Scientist: The target is an S1 RNA-binding domain-containing protein from Tenacibaculum: MTNKRTIANWEKLKLEIQIGDILYGEVFKVEPYGVYVDINKDFYGIVLAPYIGKRNISLDEFPKLGEKLKVMVIHFSEFNGEFTYVSLSMKKDDIH

The starting nanobody, numbered sequentially, is: QVQLVESGGGSVQAGGSLRLSCAASGTTSSVKIYGWFRQAPGKEREGVAALLLVIGEPYYADSVKGRFTVSLDNAKNTVYLQMNSLKPEDTALYYCAATDSLTTDFLDVSSYSYWGQGTQVTVSA

Colleague: Every structure and outcome here is a computed prediction, with no measurement to confirm it.

Scientist: Might I55Q, in the binder's CDR2, be expected to weaken binding?

Colleague: Yes, poorer binding is expected. Ile55 rests against the target's Tyr33, Ile46 and Tyr85. Gln55 keeps only Tyr85 of these, while adding a backbone hydrogen bond to target Thr84, and binder Glu57 loses its hydrogen bond to Tyr85. A polar amide probably suits this hydrophobic patch poorly. Ile55 stays.

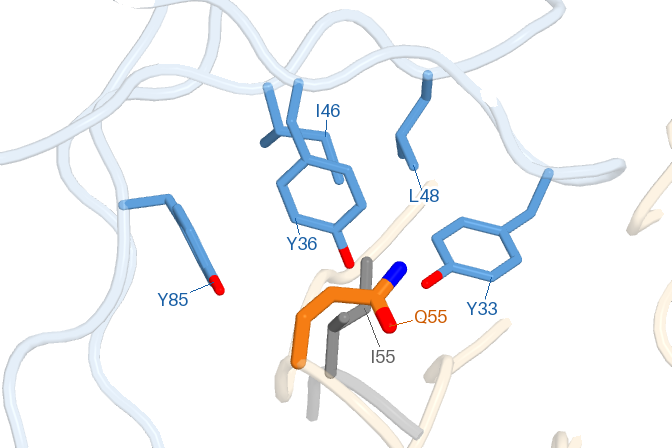
I55Q is shown near target Tyr33, Ile46 and Tyr85, with the old side chain gray, the new one orange and target residues blue. The close-ups each come from a single predicted structure, whose polar contacts are dashed; the description keeps to bonds found in a majority of the models.

Scientist: If we swap in L52I, also in CDR2, does the binder hold on any differently?

Colleague: Yes, it is predicted to hold on better. Both isomers touch target Tyr33, so the contacts don't explain the gain. This design becomes the parent, the best so far and the base for further mutations.

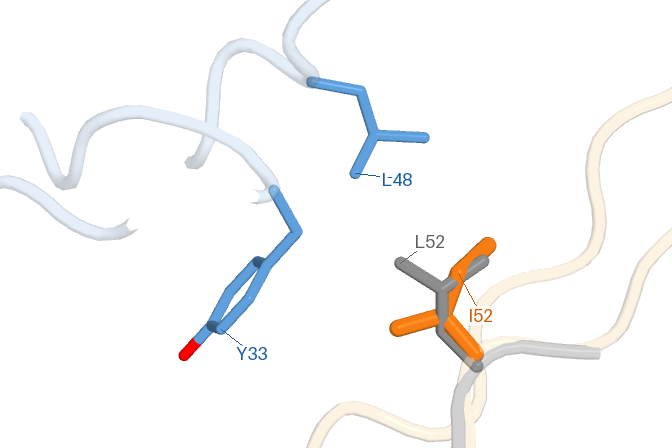
L52I is shown beside target Tyr33 and Leu48.

Scientist: How would you describe the impact of Y59I in CDR2 with D105Y in CDR3?

Colleague: Strongly negative in the prediction, so the parent stands. Tyr59 lies against the target's Pro50, Tyr51 and Arg55, whereas Ile59 meets only Leu48. Tyr105 touches target Asn56 and Ile57 but gives up Asp105's salt bridge to Arg55. Losing both links to that arginine may be costly, though the two mutations can't be judged separately.

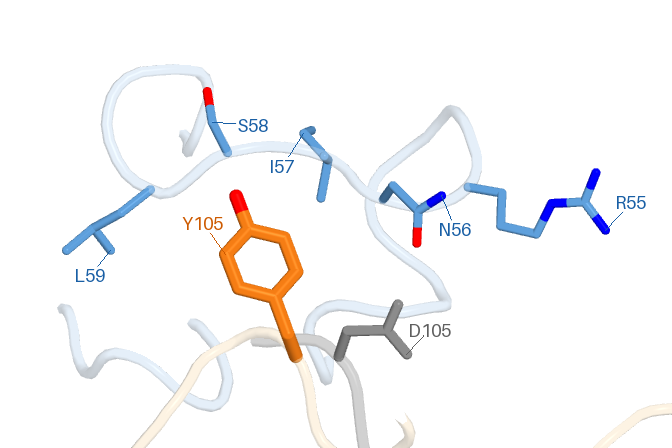
D105Y is shown with target Arg55, Asn56 and Ile57.

Scientist: Label I55F plus the CDR3 mutation T103I as gain, loss or neutral.

Colleague: Neutral, as modelled, and neither is kept. Phe55 retains isoleucine's partners and adds target Leu48 and Thr84, but binder Glu57 loses contact with target Tyr85, perhaps offsetting that. Binder residue 103 only grazes target Pro32 and Tyr33 in either form.

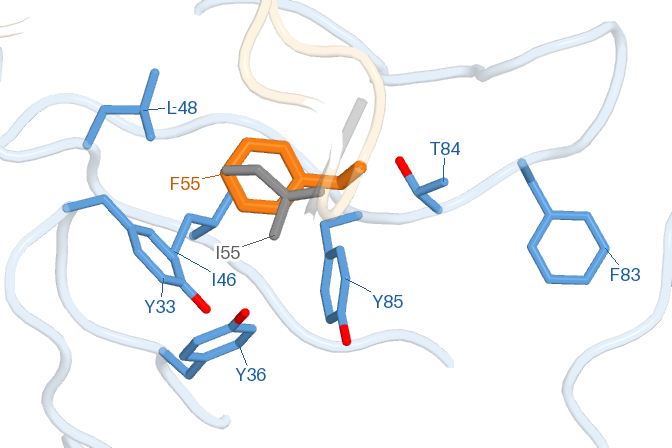
I55F is shown among target Tyr33, Ile46, Leu48, Thr84 and Tyr85.

Scientist: Tell me whether F106A with L107I, both in CDR3, leaves binding better or worse than the parent's.

Colleague: Far worse, by prediction, and both are dropped. In the parent, Phe106 sits against target Tyr33, Leu48 and Pro50, and Leu107 against target Arg55. The variant can't be placed reliably on the target, so its contacts are unknown. Removing a large ring from a hydrophobic surface is a plausible cause, but this round doesn't isolate it.

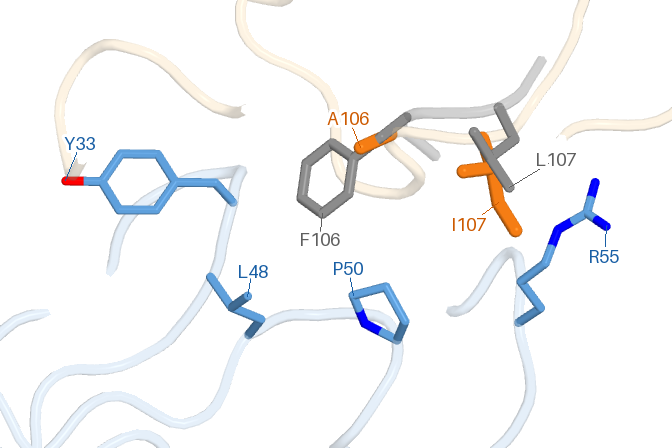
F106A and L107I are shown with target Tyr33, Leu48, Pro50 and Arg55.

Scientist: Might a variant with E57I in CDR2 and T104L in CDR3 bind more poorly?

Colleague: Yes, much poorer binding is expected. Glu57 hydrogen-bonds to the target's His75, Ser77, Tyr85 and Ser87. Isoleucine still lies on that surface, but its side chain can form none of those bonds. Leu104 keeps threonine's contacts with target Pro32 and Leu59 while losing Phe62. The missing polar network probably matters, though either mutation could contribute. The parent stays.

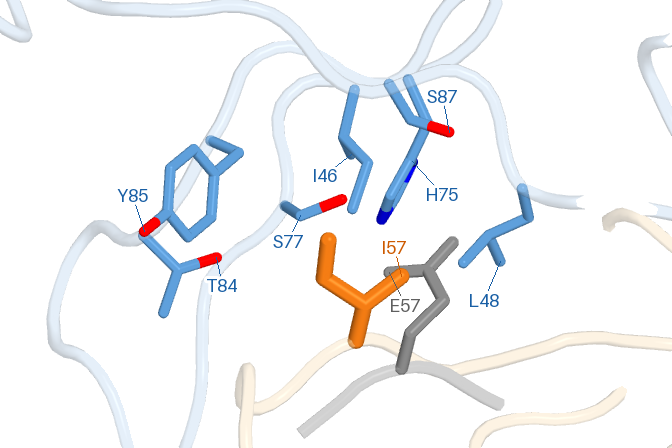
E57I is shown near target Leu48, His75, Ser77, Tyr85 and Ser87.

Scientist: If we swap in E57Y alone, does the hold change?

Colleague: Yes, the predicted hold is far weaker, so Glu57 remains. Tyr57 touches a broad patch, including target Leu48, Tyr51 and His75, yet keeps only the hydrogen bond to Ser87. Binder Tyr59 and Leu107 also come away from target Arg55. This suggests that bulk can't replace a carboxylate accepting hydrogen bonds from several directions.

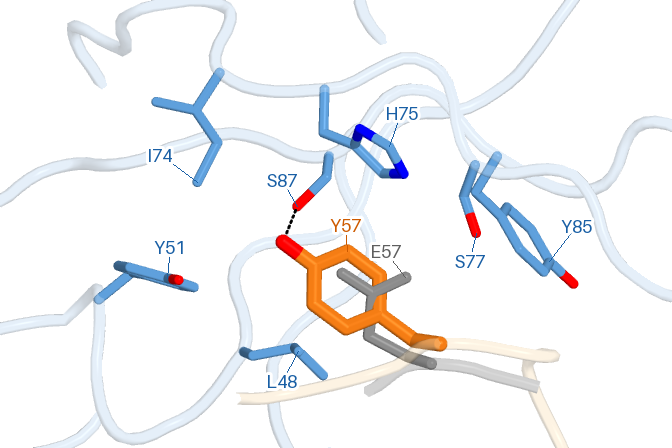
E57Y is shown with target Leu48, Tyr51, His75, Ser77 and Ser87.

Scientist: Is L107Q a gain, a loss or neutral?

Colleague: A predicted loss, so Leu107 stays. Gln107 still leans on target Arg55 and even adds a backbone hydrogen bond to it. The contacts alone don't explain the decline, though a nonpolar neighbor may better suit arginine's hydrocarbon stem.

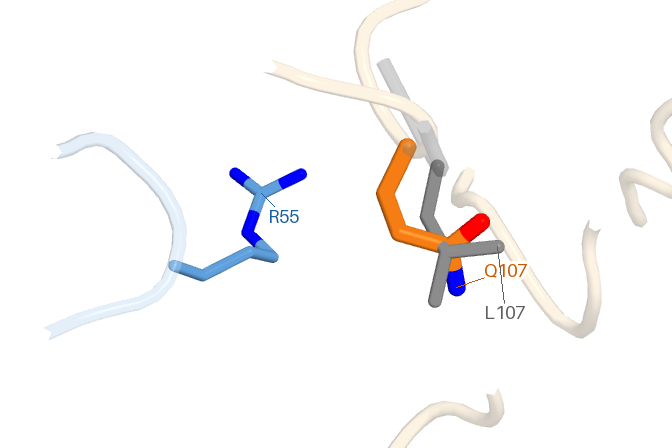
L107Q is shown beside target Arg55.

Scientist: Does Y59F leave binding better or worse than the parent's?

Colleague: Neither; predicted binding is about equal, and Tyr59 is retained. Phe59 keeps target Pro50 and Tyr51 but no longer reaches Arg55. The ring therefore seems to matter more than the hydroxyl, and this particular arginine contact looks dispensable.

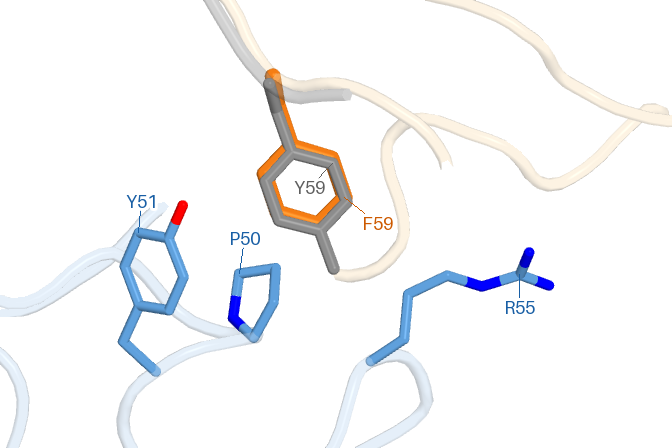
Y59F is shown with target Pro50, Tyr51 and Arg55.

Scientist: How would you describe the impact of L102H and T103V in CDR3?

Colleague: Positive, according to the prediction, and both enter the parent. His102 lies against target Pro32 and Tyr33 as leucine does, while Val103, like threonine, only brushes them. Histidine's flat ring might fit those cyclic side chains better, but the partners are unchanged and neither mutation can take sole credit.

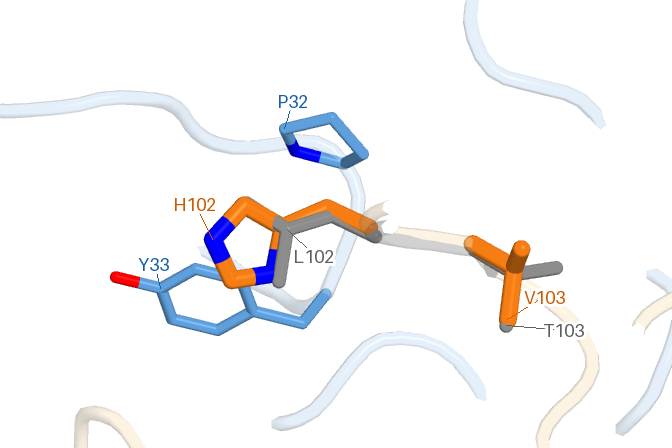
L102H and T103V are shown beside target Pro32 and Tyr33.

Scientist: Might E57P with L107I be expected to weaken binding?

Colleague: Yes, a large drop is expected, and neither is carried forward. Pro57 touches target Leu48 and Ser77 but loses all of glutamate's hydrogen bonds, and proline also restricts the backbone. Ile107 keeps leucine's contact with target Arg55. That points toward position 57, without clearing L107I.

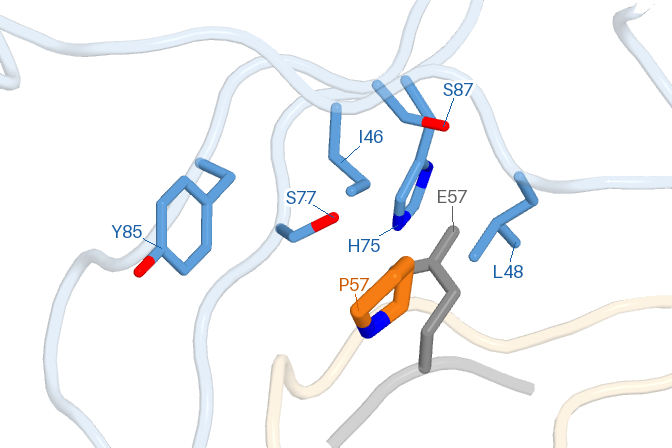
E57P is shown near target Leu48, His75, Ser77, Tyr85 and Ser87.

Scientist: If we put G56Y into CDR2, does the binder hold on differently?

Colleague: Not really; the modelled hold is much the same. Gly56 scarcely reaches target Phe79 and Phe83, whereas Tyr56 settles against both. The added aromatic contact brings no clear benefit, perhaps because glycine's backbone freedom is worth as much. The parent keeps Gly56.

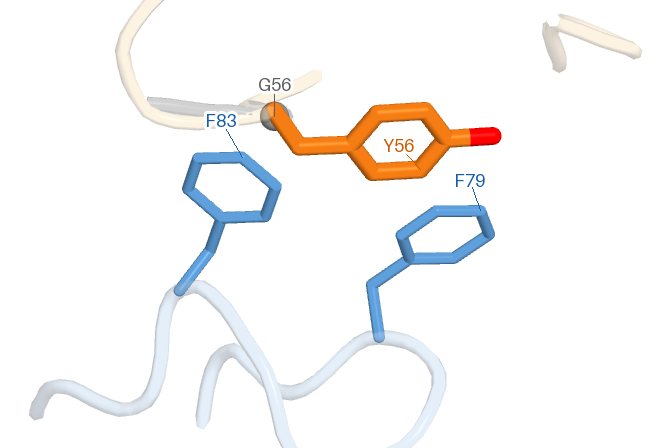
G56Y is shown with target Phe79 and Phe83.

Scientist: Label T104M with F106M as gain, loss or neutral.

Colleague: A large computed loss, leaving the parent unchanged. Met104 keeps target Pro32, Leu59 and Phe62 and adds Ser58. Met106 retains target Pro50 but loses the ring's contacts with Tyr33 and Leu48, and binder Tyr59 and Leu107 part from target Arg55. A flexible chain may be a poor substitute for the ring, although T104M could share the blame.

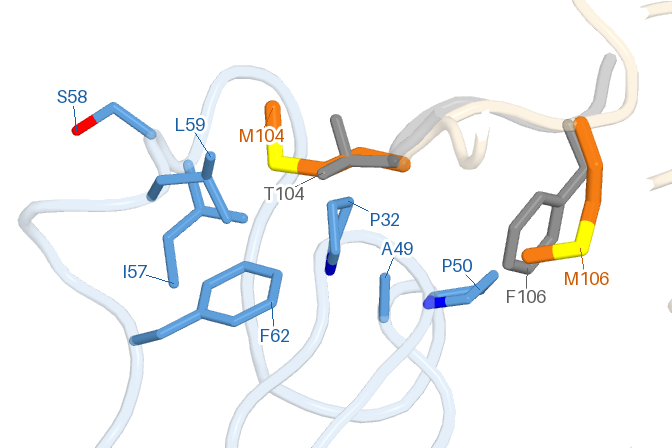
T104M and F106M are shown among target Pro32, Pro50, Ser58, Leu59 and Phe62.

Scientist: Tell me whether I55M with D105E binds better or worse than the parent.

Colleague: Far worse, the prediction says, so both are discarded. Met55 keeps target Ile46 and Tyr85 and trades Tyr33 for Tyr36, but lacks the parent's backbone hydrogen bond to Tyr85. Glu105 bonds to the backbone of target Asn56 in place of the salt bridge to Arg55, which also loses binder Tyr59 and Leu107. The longer acid may misplace its charge, though its effect isn't isolated.

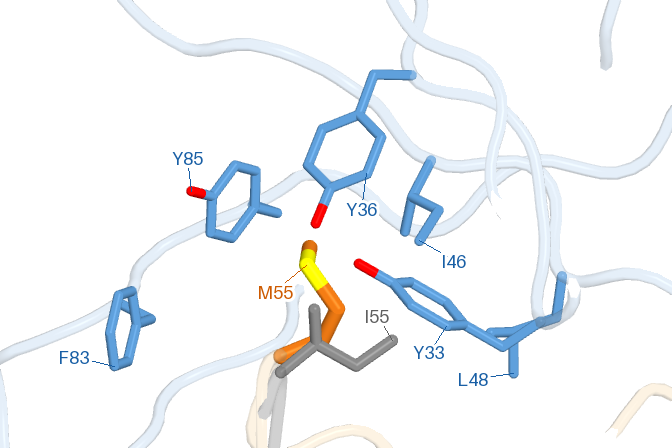
I55M is shown near target Tyr33, Tyr36, Ile46 and Tyr85.

Scientist: How would you describe the impact of L107F?

Colleague: Negligible, as predicted, so Leu107 remains. Both side chains rest on target Arg55. Given the glutamine result, this position seems to prefer a hydrophobic residue, with some latitude in size.

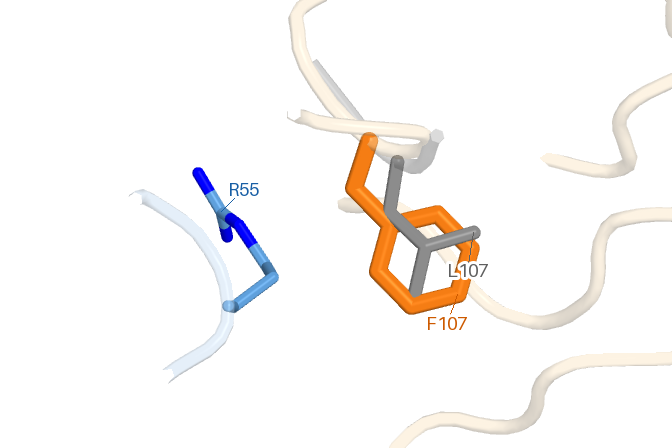
L107F is shown beside target Arg55.

Scientist: Might E57D with the CDR3 mutation S111N bind more poorly?

Colleague: No; it is predicted to bind better, and becomes the parent. The shorter Asp57 keeps hydrogen bonds to target His75, Ser77 and Ser87 while releasing Leu48 and Tyr85. Nearby, binder Leu53 gains target Phe79, and binder Ile55 gains target Leu48 and a backbone hydrogen bond to Thr84, though it and binder Ile52 leave target Tyr33. Binder residue 111 has no lasting target contact before or after. A shorter acid may let CDR2 seat better, but the gain belongs to the pair.

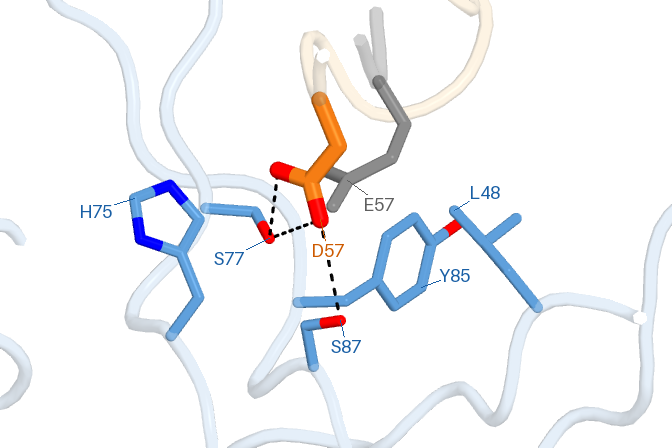
E57D is shown with target Leu48, His75, Ser77, Tyr85 and Ser87.

Scientist: Which design comes out best overall?

Colleague: The one carrying L52I, E57D, L102H, T103V and S111N. It is predicted to bind far better than the starting nanobody, with a confidently modelled interface.

Its sequence is: QVQLVESGGGSVQAGGSLRLSCAASGTTSSVKIYGWFRQAPGKEREGVAALILVIGDPYYADSVKGRFTVSLDNAKNTVYLQMNSLKPEDTALYYCAATDSHVTDFLDVSNYSYWGQGTQVTVSA

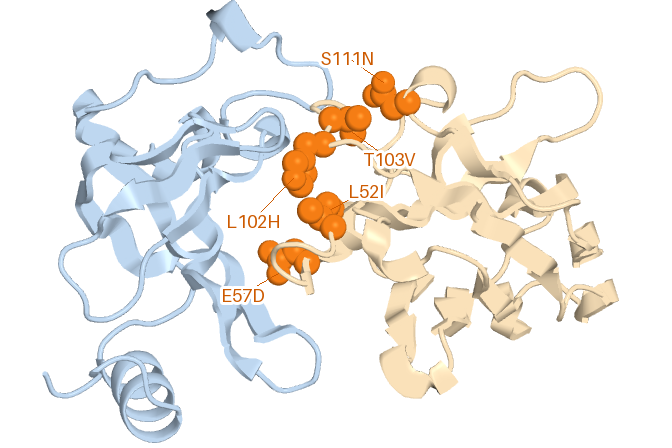
The whole final complex is shown with the target pale blue, the binder pale orange and side chains that differ from the start as orange spheres.

Scientist: What does this target want from a binder?

Colleague: The predictions favor two well-placed acids: Asp57 facing the target's His75, Ser77 and Ser87, and Asp105 paired with its Arg55. Around them, they favor hydrophobic Ile55 on target Ile46, Leu48 and Tyr85, and aromatic Phe106 on target Tyr33, Leu48 and Pro50. An aromatic ring at binder position 59 suits target Pro50 and Tyr51, as leucine or phenylalanine at 107 suits target Arg55. Small Thr104 sits by target Pro32, Ile57 and Phe62. The binder's Ile52 and its His102 and Val103 pair are also favored, for less clear reasons.

The predictions argue against losing the acid at 57 or putting glutamine at 55 or 107. They also disfavor replacing Asp105 or Phe106, or enlarging Thr104, though that evidence comes only from paired mutations. Extra contact alone, as with Tyr56, brings no expected gain.